# Swapping Side Chains on a Two-Helix Binder: A Peptidase-Family Target

The target is a Peptidase S24/S26A/S26B/S26C domain-containing protein from Ancylobacter, and the sequence used here may be only one domain of it. The S24 and S26 families include LexA-type repressors and signal peptidases.

Target sequence: MSGDLFGQAVPATALLSPQLRLEMVPSDTMEPTLRSRWDHVLVRPCTSYEGEGIYLMSDPFGGVKLTRASSTLGGRKGHLLLYSDNKHYGEHVVERDWFDESVLAIVVADVKVRDARLLMPAPASREVRP

The site mixes strands, loops and short helical stretches. Charged residues (Arg21, Glu23, Arg37, Asp97, Asp100, Glu101) sit among nonpolar ones (Pro45, Leu56, Val64, Leu104) and two small glycines, Gly62 and Gly63.

The binder is an 89-residue miniprotein that meets the target with helix 1 and helix 2.

Starting design: NDDDDKELIRRVRLAILNKLYERRDELKEIFGFDSDEDFLYIVMKSANAYLKGEYDKVKEVVKKYDDDDKLLENILKFLKEVKNEVLNQ

Predicted starting complex, target first:
Amino acid sequence: MSGDLFGQAVPATALLSPQLRLEMVPSDTMEPTLRSRWDHVLVRPCTSYEGEGIYLMSDPFGGVKLTRASSTLGGRKGHLLLYSDNKHYGEHVVERDWFDESVLAIVVADVKVRDARLLMPAPASREVRP
Amino acid sequence: NDDDDKELIRRVRLAILNKLYERRDELKEIFGFDSDEDFLYIVMKSANAYLKGEYDKVKEVVKKYDDDDKLLENILKFLKEVKNEVLNQ
């Protein structure tokens, strides 16, 4: 109940909610912020726009990608701007309905693994790098 | 009405998606997907077409990835089962 005036730190147990999924970053669209196939994100599955954020979504050319979406930057009611931190990718204004059919999850947290070997107690013959 | 229909489709899509996340390893093996990206992409694109009644598009999406009738049959069976689960709730 406290925190209405000043905000509260996120309790660790909230990050373990069974509604959340830990996913390896599947695309280079958010580089250098999130490195493809090295960094991870904690996501919550969703099938509609839930506000400005980073989303996991189907890529029109196949596979999945991370992208930022914003209704305020979309310029028109019922539209969203999709954009990437990797500037080799362009920006796109899309209809809300199209976005809602493509979205798979919203990113709730970035996860930066320092040493993946510390997460895998199985045989140490393999080296995993962040 | 159209809003009720859109909301039902959204609920079924979310149920499908949650099943893909919850049963990822099992379903990838059953369907024969090598990667999570193809698994999510193909099944969810199929689900979108299936829920719109665009069955030729479901076949097109699946066959473009793997021209094997077994994959198409398994995906259609899965989508129908999840849709029926939601409709029976």

Structures and outcomes alike are computed, not measured: the verdicts estimate interface quality, and no experiment stands behind them. Each variant is compared with the baseline, the best design so far, and replaces it only if the calculation ranks it higher. Try guessing before reading each answer.

## 1. D5K + Y21F + K45Q

What happens when these three swaps arrive together? On helix 1, Asp5 has no steady target contact, while Tyr21 rests against target Arg21 and Pro45. On helix 2, Lys45 touches nothing steadily.

Prediction: the variant is favored by the calculation and becomes the baseline. Phe21 keeps both neighbors and adds target Leu104. Gln45 only grazes Glu101, and Lys5 stays free. Salt bridges from binder Lys6, Arg10 and Glu37 disappear. Losing a polar hydroxyl probably suits the contact with Leu104, but three swaps share the result.

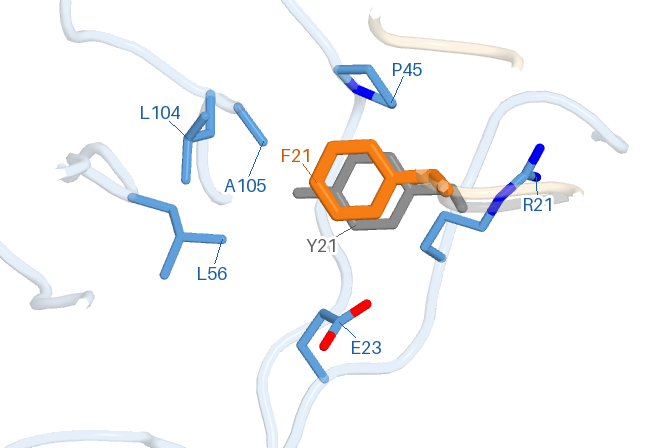
Close-up of Y21F near target Arg21, Glu23, Pro45, Leu56, Leu104 and Ala105, with the old side chain gray, the new one orange and the target blue. In every panel, a dashed line is a polar contact in that particular model; the description keeps to bonds found in a majority of the models.

## 2. L14Y + E22Q + L40D

Can the interface take two more polar side chains and a larger ring? Leu14 (helix 1) sits against target Cys46 and Thr47, Glu22 (helix 1) lightly meets Arg21, and Leu40 (helix 2) covers Leu104.

Prediction: strongly disfavored, so the baseline stays. Tyr14 meets Pro45 and Thr47, Gln22 makes only slight contact with Pro18 and Arg21, and Asp40 loses Leu104. A charged side chain is likely a poor replacement for a nonpolar one beside Leu104, though the swaps cannot be separated here.

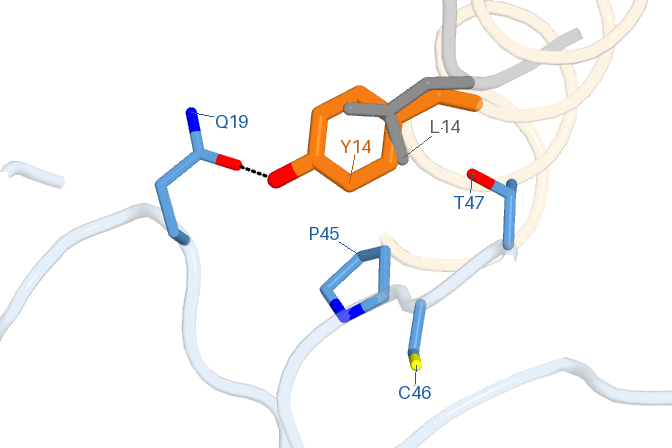
Close-up of L14Y with target Gln19, Pro45, Cys46 and Thr47.

## 3. R24A + E37D

What if one charged residue is removed and another shortened? Arg24 (helix 1) forms a salt bridge with target Glu23. Glu37 (helix 2) lies against Gly63 and Val64.

Prediction: the effect is positive, and both swaps are carried forward. The pose shifts. Ala24 now rests on target Arg21, while Asp37 keeps Val64 and forms a salt bridge with target Arg37. Binder Lys6 pairs with Asp97, and Arg13 hydrogen-bonds to the backbone of Glu101 and Val103. Opposite charges at Asp37 and target Arg37 probably help, but neither swap can be credited alone.

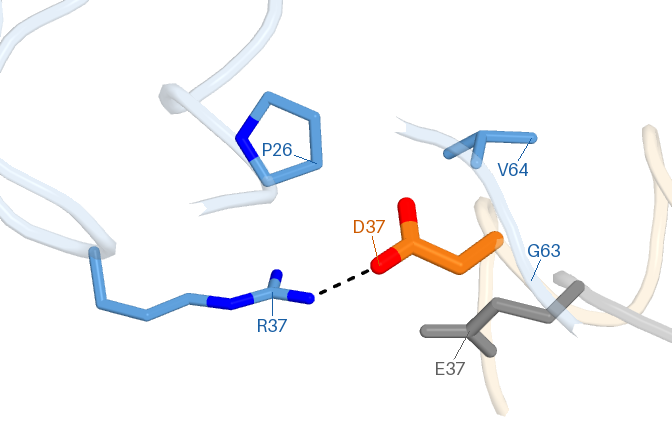
Close-up of E37D with target Pro26, Arg37, Gly63 and Val64.

## 4. Y41K

Can a long, positively charged chain stand in for an aromatic ring? Tyr41, on helix 2, covers target Ser58, Gly62 and Gly63.

Prediction: binding is computed to be much weaker, and the baseline is unchanged. Lys41 keeps only a hydrogen bond to the backbone of Gly62. The likely reason is that a charged chain does not replace the ring's broad contact.

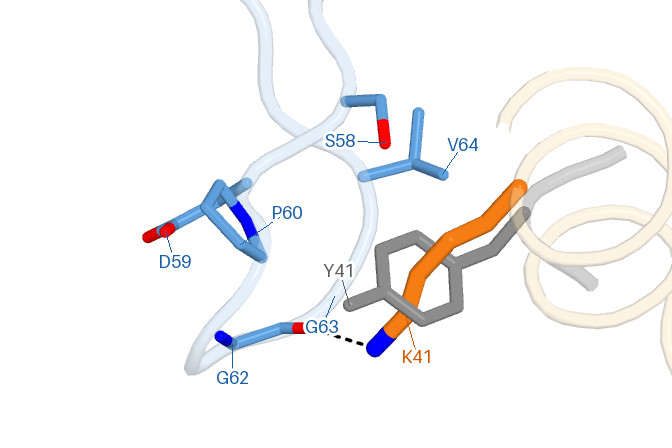
Close-up of Y41K with target Ser58, Asp59, Pro60, Gly62, Gly63 and Val64.

## 5. F21Q + D25N + M44L

How do three swaps spread over both helices fare? In the shifted pose, Phe21 contacts target Gln19, Arg21, Val43, Arg44, Pro45 and Ala105. Asp25, also on helix 1, forms a salt bridge with target Arg21, and Met44 on helix 2 meets Leu104.

Prediction: the calculation disfavors this variant by a wide margin, and the baseline holds. The model settles on no reliable pose, so there are no new contacts to read. Replacing an aromatic ring with a polar amide may cost much of the nonpolar contact, but D25N also removes a charge, and the three effects stay mixed.

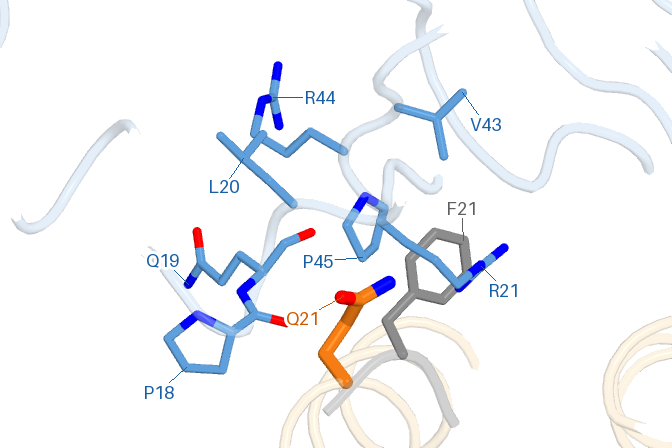
Close-up of F21Q with target Pro18, Gln19, Leu20, Arg21, Val43, Arg44 and Pro45.

## 6. L17F

Does a larger nonpolar side chain do more here? Leu17, on helix 1, touches target Pro45 and Leu104.

Prediction: a strongly negative effect, so Leu17 stays in the baseline. No dependable pose emerges. Both side chains are nonpolar, so size is the likelier problem: the bulkier ring may not fit.

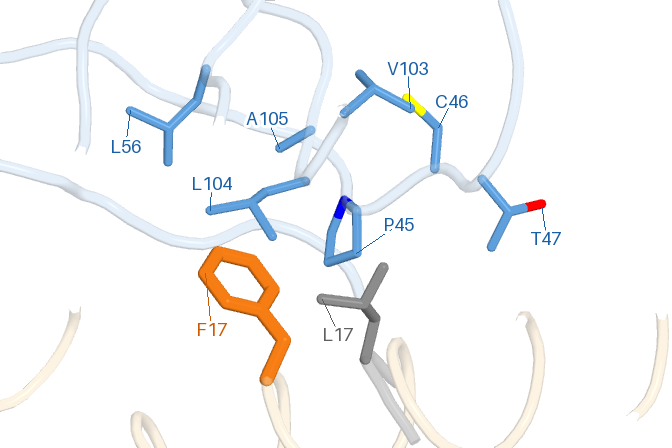
Close-up of L17F with target Pro45, Cys46, Thr47, Leu56, Val103, Leu104 and Ala105.

## 7. Y41H

Would a smaller aromatic ring serve at position 41? The baseline Tyr41 still covers target Ser58, Gly62 and Gly63.

Prediction: binding is expected to be weaker, and the swap is not kept. His41 stays against both glycines and hydrogen-bonds to Ser58 and to the backbone of Gly63. Elsewhere, binder Asn18 loses Gln19. Even with new hydrogen bonds, the smaller, more polar ring probably offers less surface contact than Tyr.

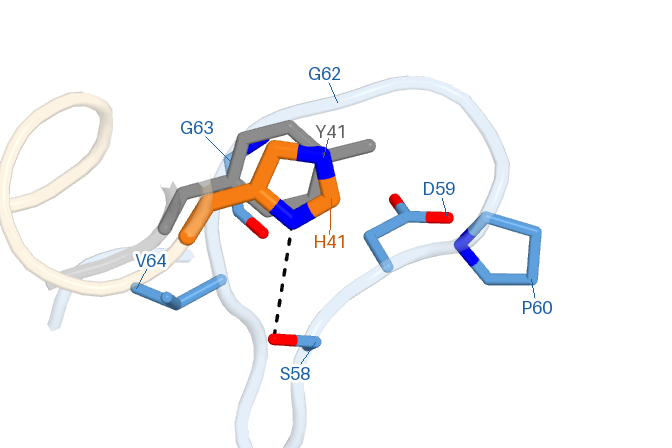
Close-up of Y41H with target Ser58, Asp59, Pro60, Gly62, Gly63 and Val64.

## 8. Y41E

What does a negative charge do at the same place? Tyr41 again starts against target Ser58, Gly62 and Gly63.

Prediction: strongly disfavored, leaving the baseline as it was. Glu41 keeps the glycines and hydrogen-bonds to the backbone of Gly63, but loses Ser58. Binder Asp36 gains a salt bridge with target Arg21, while Asp37 comes near the like-charged Glu23. An acid without a ring is likely a poor substitute for Tyr here.

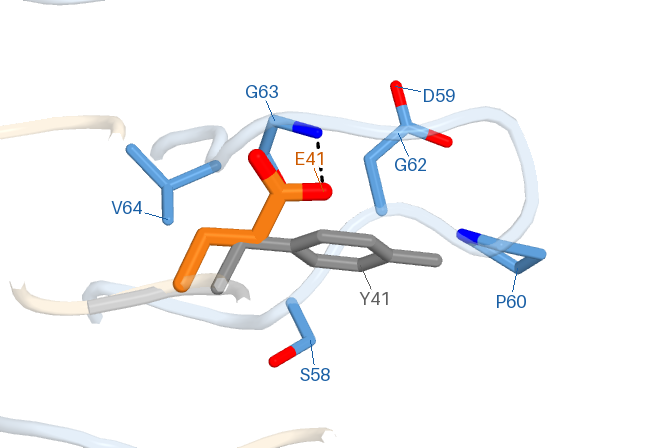
Close-up of Y41E with target Ser58, Asp59, Pro60, Gly62, Gly63 and Val64.

## 9. N18H + F21I

Is a nonpolar side chain enough at position 21, even without a ring? Both swaps are on helix 1. Asn18 touches target Gln19, and Phe21 contacts Gln19, Arg21, Val43, Arg44, Pro45 and Ala105.

Prediction: much weaker computed binding, with no change to the baseline. Again the model reaches no trustworthy pose. Ile is nonpolar but not aromatic, which may matter at a contact this broad. N18H came along with it, so the cause remains open.

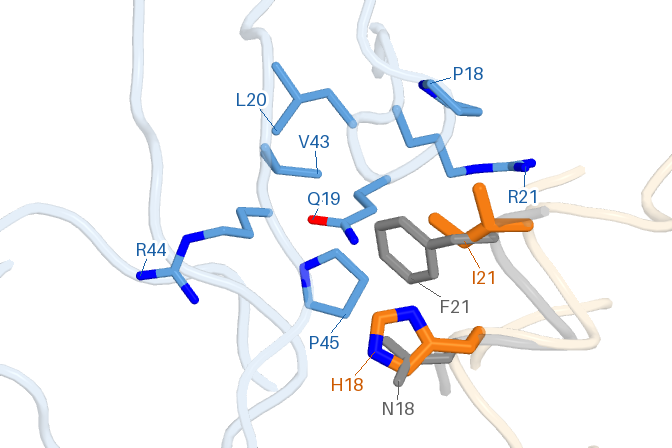
Close-up of F21I and N18H with target Pro18, Gln19, Leu20, Arg21, Val43, Arg44 and Pro45.

## 10. E22Q + Y41V + N48R

Can a new charge on helix 2 offset changes elsewhere? Glu22 (helix 1) touches target Pro18 and Gln19 and hydrogen-bonds to Gln19. Tyr41 covers Ser58, Gly62 and Gly63. Asn48 (helix 2) hydrogen-bonds to the backbone of Glu101.

Prediction: the effect is strongly negative, and none of the three is adopted. Arg48 does form a salt bridge with Glu101, but Gln22 keeps only Pro18 and Val41 only Gly63. The small Val probably covers too little surface, though the swaps are not tested apart.

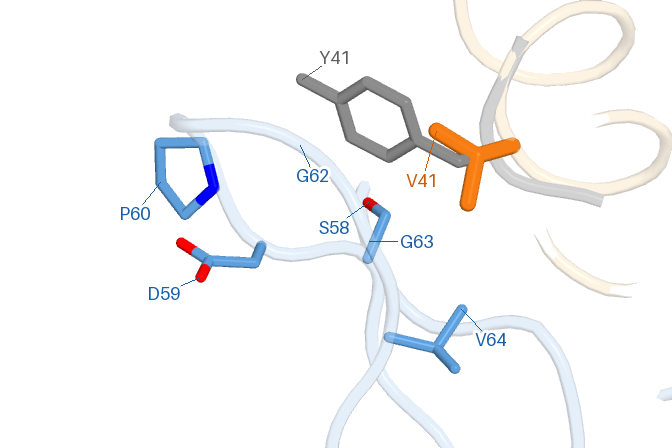
Close-up of Y41V with target Ser58, Asp59, Pro60, Gly62, Gly63 and Val64.

## 11. D25L

What if an acid on helix 1 becomes nonpolar? Asp25 forms a salt bridge with target Arg21.

Prediction: this variant is disfavored, and Asp25 remains. Leu25 finds no steady partner. Binder Leu17 loses Pro45, while Asn18 and Phe21 both lose Gln19. Leu cannot pair with a positive charge, which likely explains part of the drop.

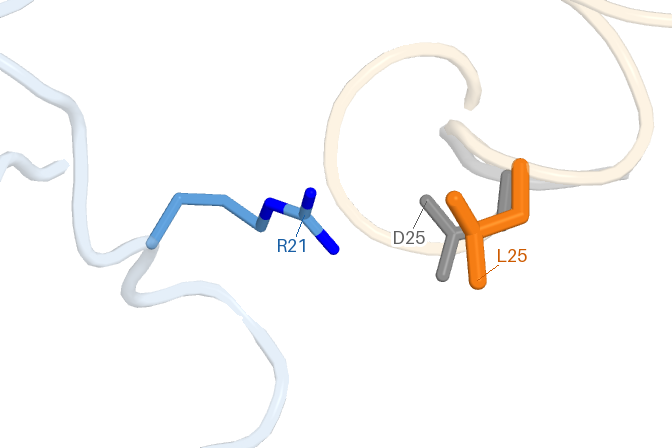
Close-up of D25L with target Arg21.

## 12. L14V + F21Y + K52R

How do three fairly conservative swaps combine? Leu14 meets target Pro45 and Thr47. Phe21 has its six contacts, from Gln19 to Ala105. Lys52, on helix 2, forms a salt bridge with Glu101.

Prediction: far weaker binding is computed, and the baseline survives. No reliable pose appears. K52R preserves the positive charge, so lost charge is an unlikely cause. The contacts cannot say which swap matters.

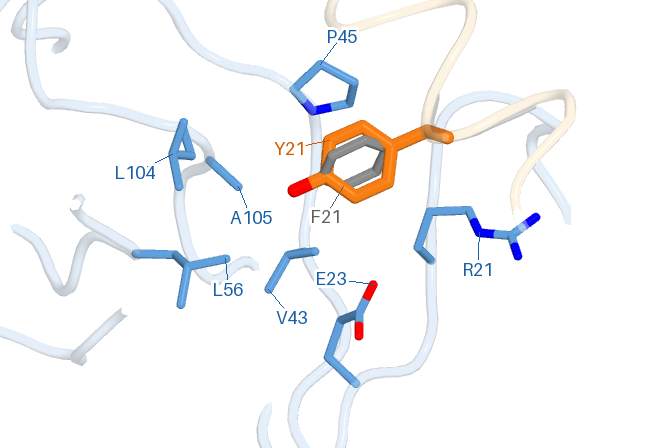
Close-up of F21Y, one of the three swaps, with target Arg21, Glu23, Val43, Pro45, Leu56, Leu104 and Ala105.

## 13. F21Y

What does the single hydroxyl do by itself? Phe21 starts against target Gln19, Arg21, Val43, Arg44, Pro45 and Ala105.

Prediction: strongly disfavored, so Phe21 stays. Tyr21 keeps only target Arg21 and Pro45, and its backbone hydrogen-bonds to Arg21. Binder Glu22 also loses Pro18 and Gln19. The added polar group probably suits this largely nonpolar contact poorly.

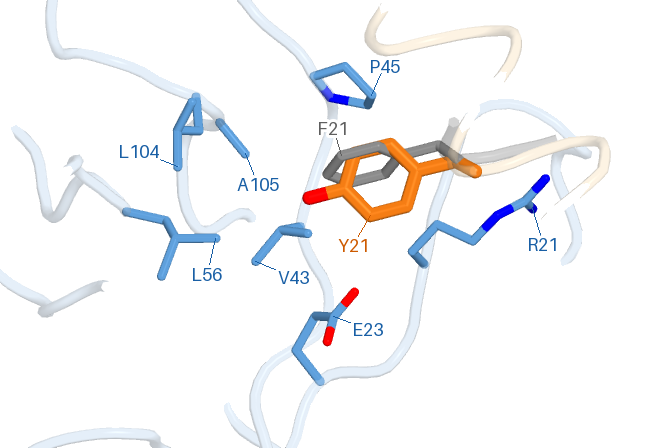
Close-up of F21Y as a single swap, with target Arg21, Glu23, Val43, Pro45, Leu56, Leu104 and Ala105.

## 14. L40V

Is a slightly smaller nonpolar residue enough on helix 2? Leu40 makes only light contact with target Leu56 and Leu104.

Prediction: a large negative effect, and the baseline keeps Leu40. Val40 actually sits more firmly, against Val64 and Leu104. Yet binder Lys6 loses its salt bridge with Asp97, Leu17 loses Pro45 and Asn18 loses Gln19. The local contacts do not explain so large a drop.

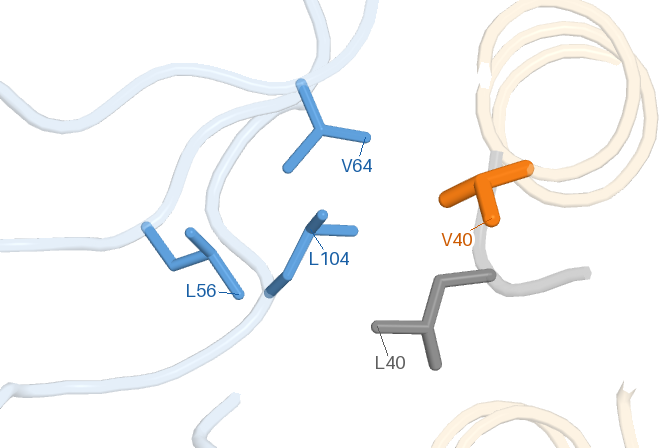
Close-up of L40V with target Leu56, Val64 and Leu104.

## 15. F39M

Can a residue away from the target matter? Phe39, on helix 2, has no steady target contact.

Prediction: the calculation favors this variant, and Met39 joins the baseline. It makes no steady target contact either. Binder Leu14 loses Pro45, Ala24 loses target Arg21, and Asp37 comes near Glu23. These contacts do not account for the gain.

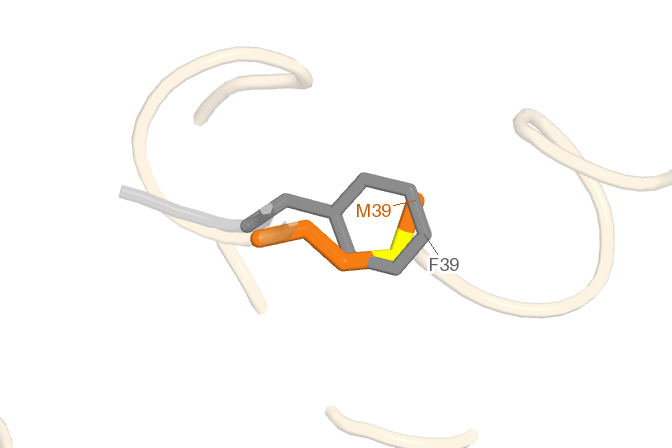
Close-up of F39M, where no target residue is close enough to be drawn.

## 16. L14M

Does a longer, flexible nonpolar chain reach further? Leu14 now touches only target Thr47.

Prediction: essentially no change, so the baseline keeps Leu14. Met14 meets Pro45, Cys46 and Thr47, yet the extra contacts bring no predicted gain. Both side chains are nonpolar, which may be why they rank alike.

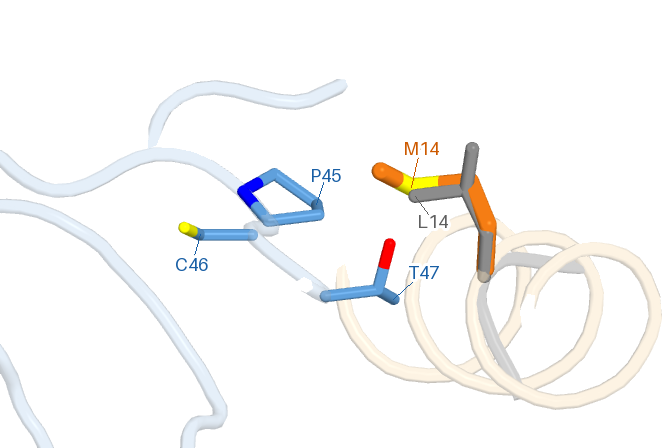
Close-up of L14M with target Pro45, Cys46 and Thr47.

## The best design overall

The best design is the variant from trial 15, which carries D5K + Y21F + R24A + E37D + F39M + K45Q. Its predicted binding is far stronger than that of the starting design.

Final design: NDDDKKELIRRVRLAILNKLFERADELKEIFGFDSDDDMLYIVMQSANAYLKGEYDKVKEVVKKYDDDDKLLENILKFLKEVKNEVLNQ

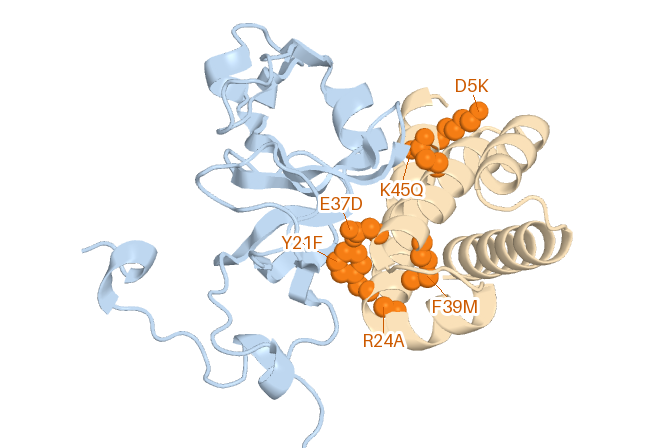
The whole final complex, with the target pale blue, the binder pale orange and the side chains that differ from the start shown as orange spheres.

## What this target wants from a binder

The predictions favor an aromatic, nonpolar Phe at position 21, against target Val43, Pro45 and Ala105. Tyr alone is strongly disfavored; Gln and Ile also do badly, but only in groups.

Position 41 favors Tyr over Ser58, Gly62 and Gly63. Lys, His and Glu each lose alone, His less heavily, and Val loses in a group.

Around Pro45 and Leu104, Leu is favored at 17 and 40. Phe at 17 and Val at 40 are each strongly disfavored. Position 14 accepts Leu or Met about equally, while Tyr and Val there appear only in losing groups.

Charge should match its surroundings. Asp25 is favored over Leu near target Arg21, and Asp37 suits target Arg37, though it was tested only with R24A. Lys6 and Lys52 face Asp97 and Glu101, while Arg13 and Asn48 hydrogen-bond to the target backbone. None of these four was swapped alone, so their value is inferred from contacts.

Finally, the predictions advise against counting contacts alone: L40V gains some and falls, while F39M improves without touching the target.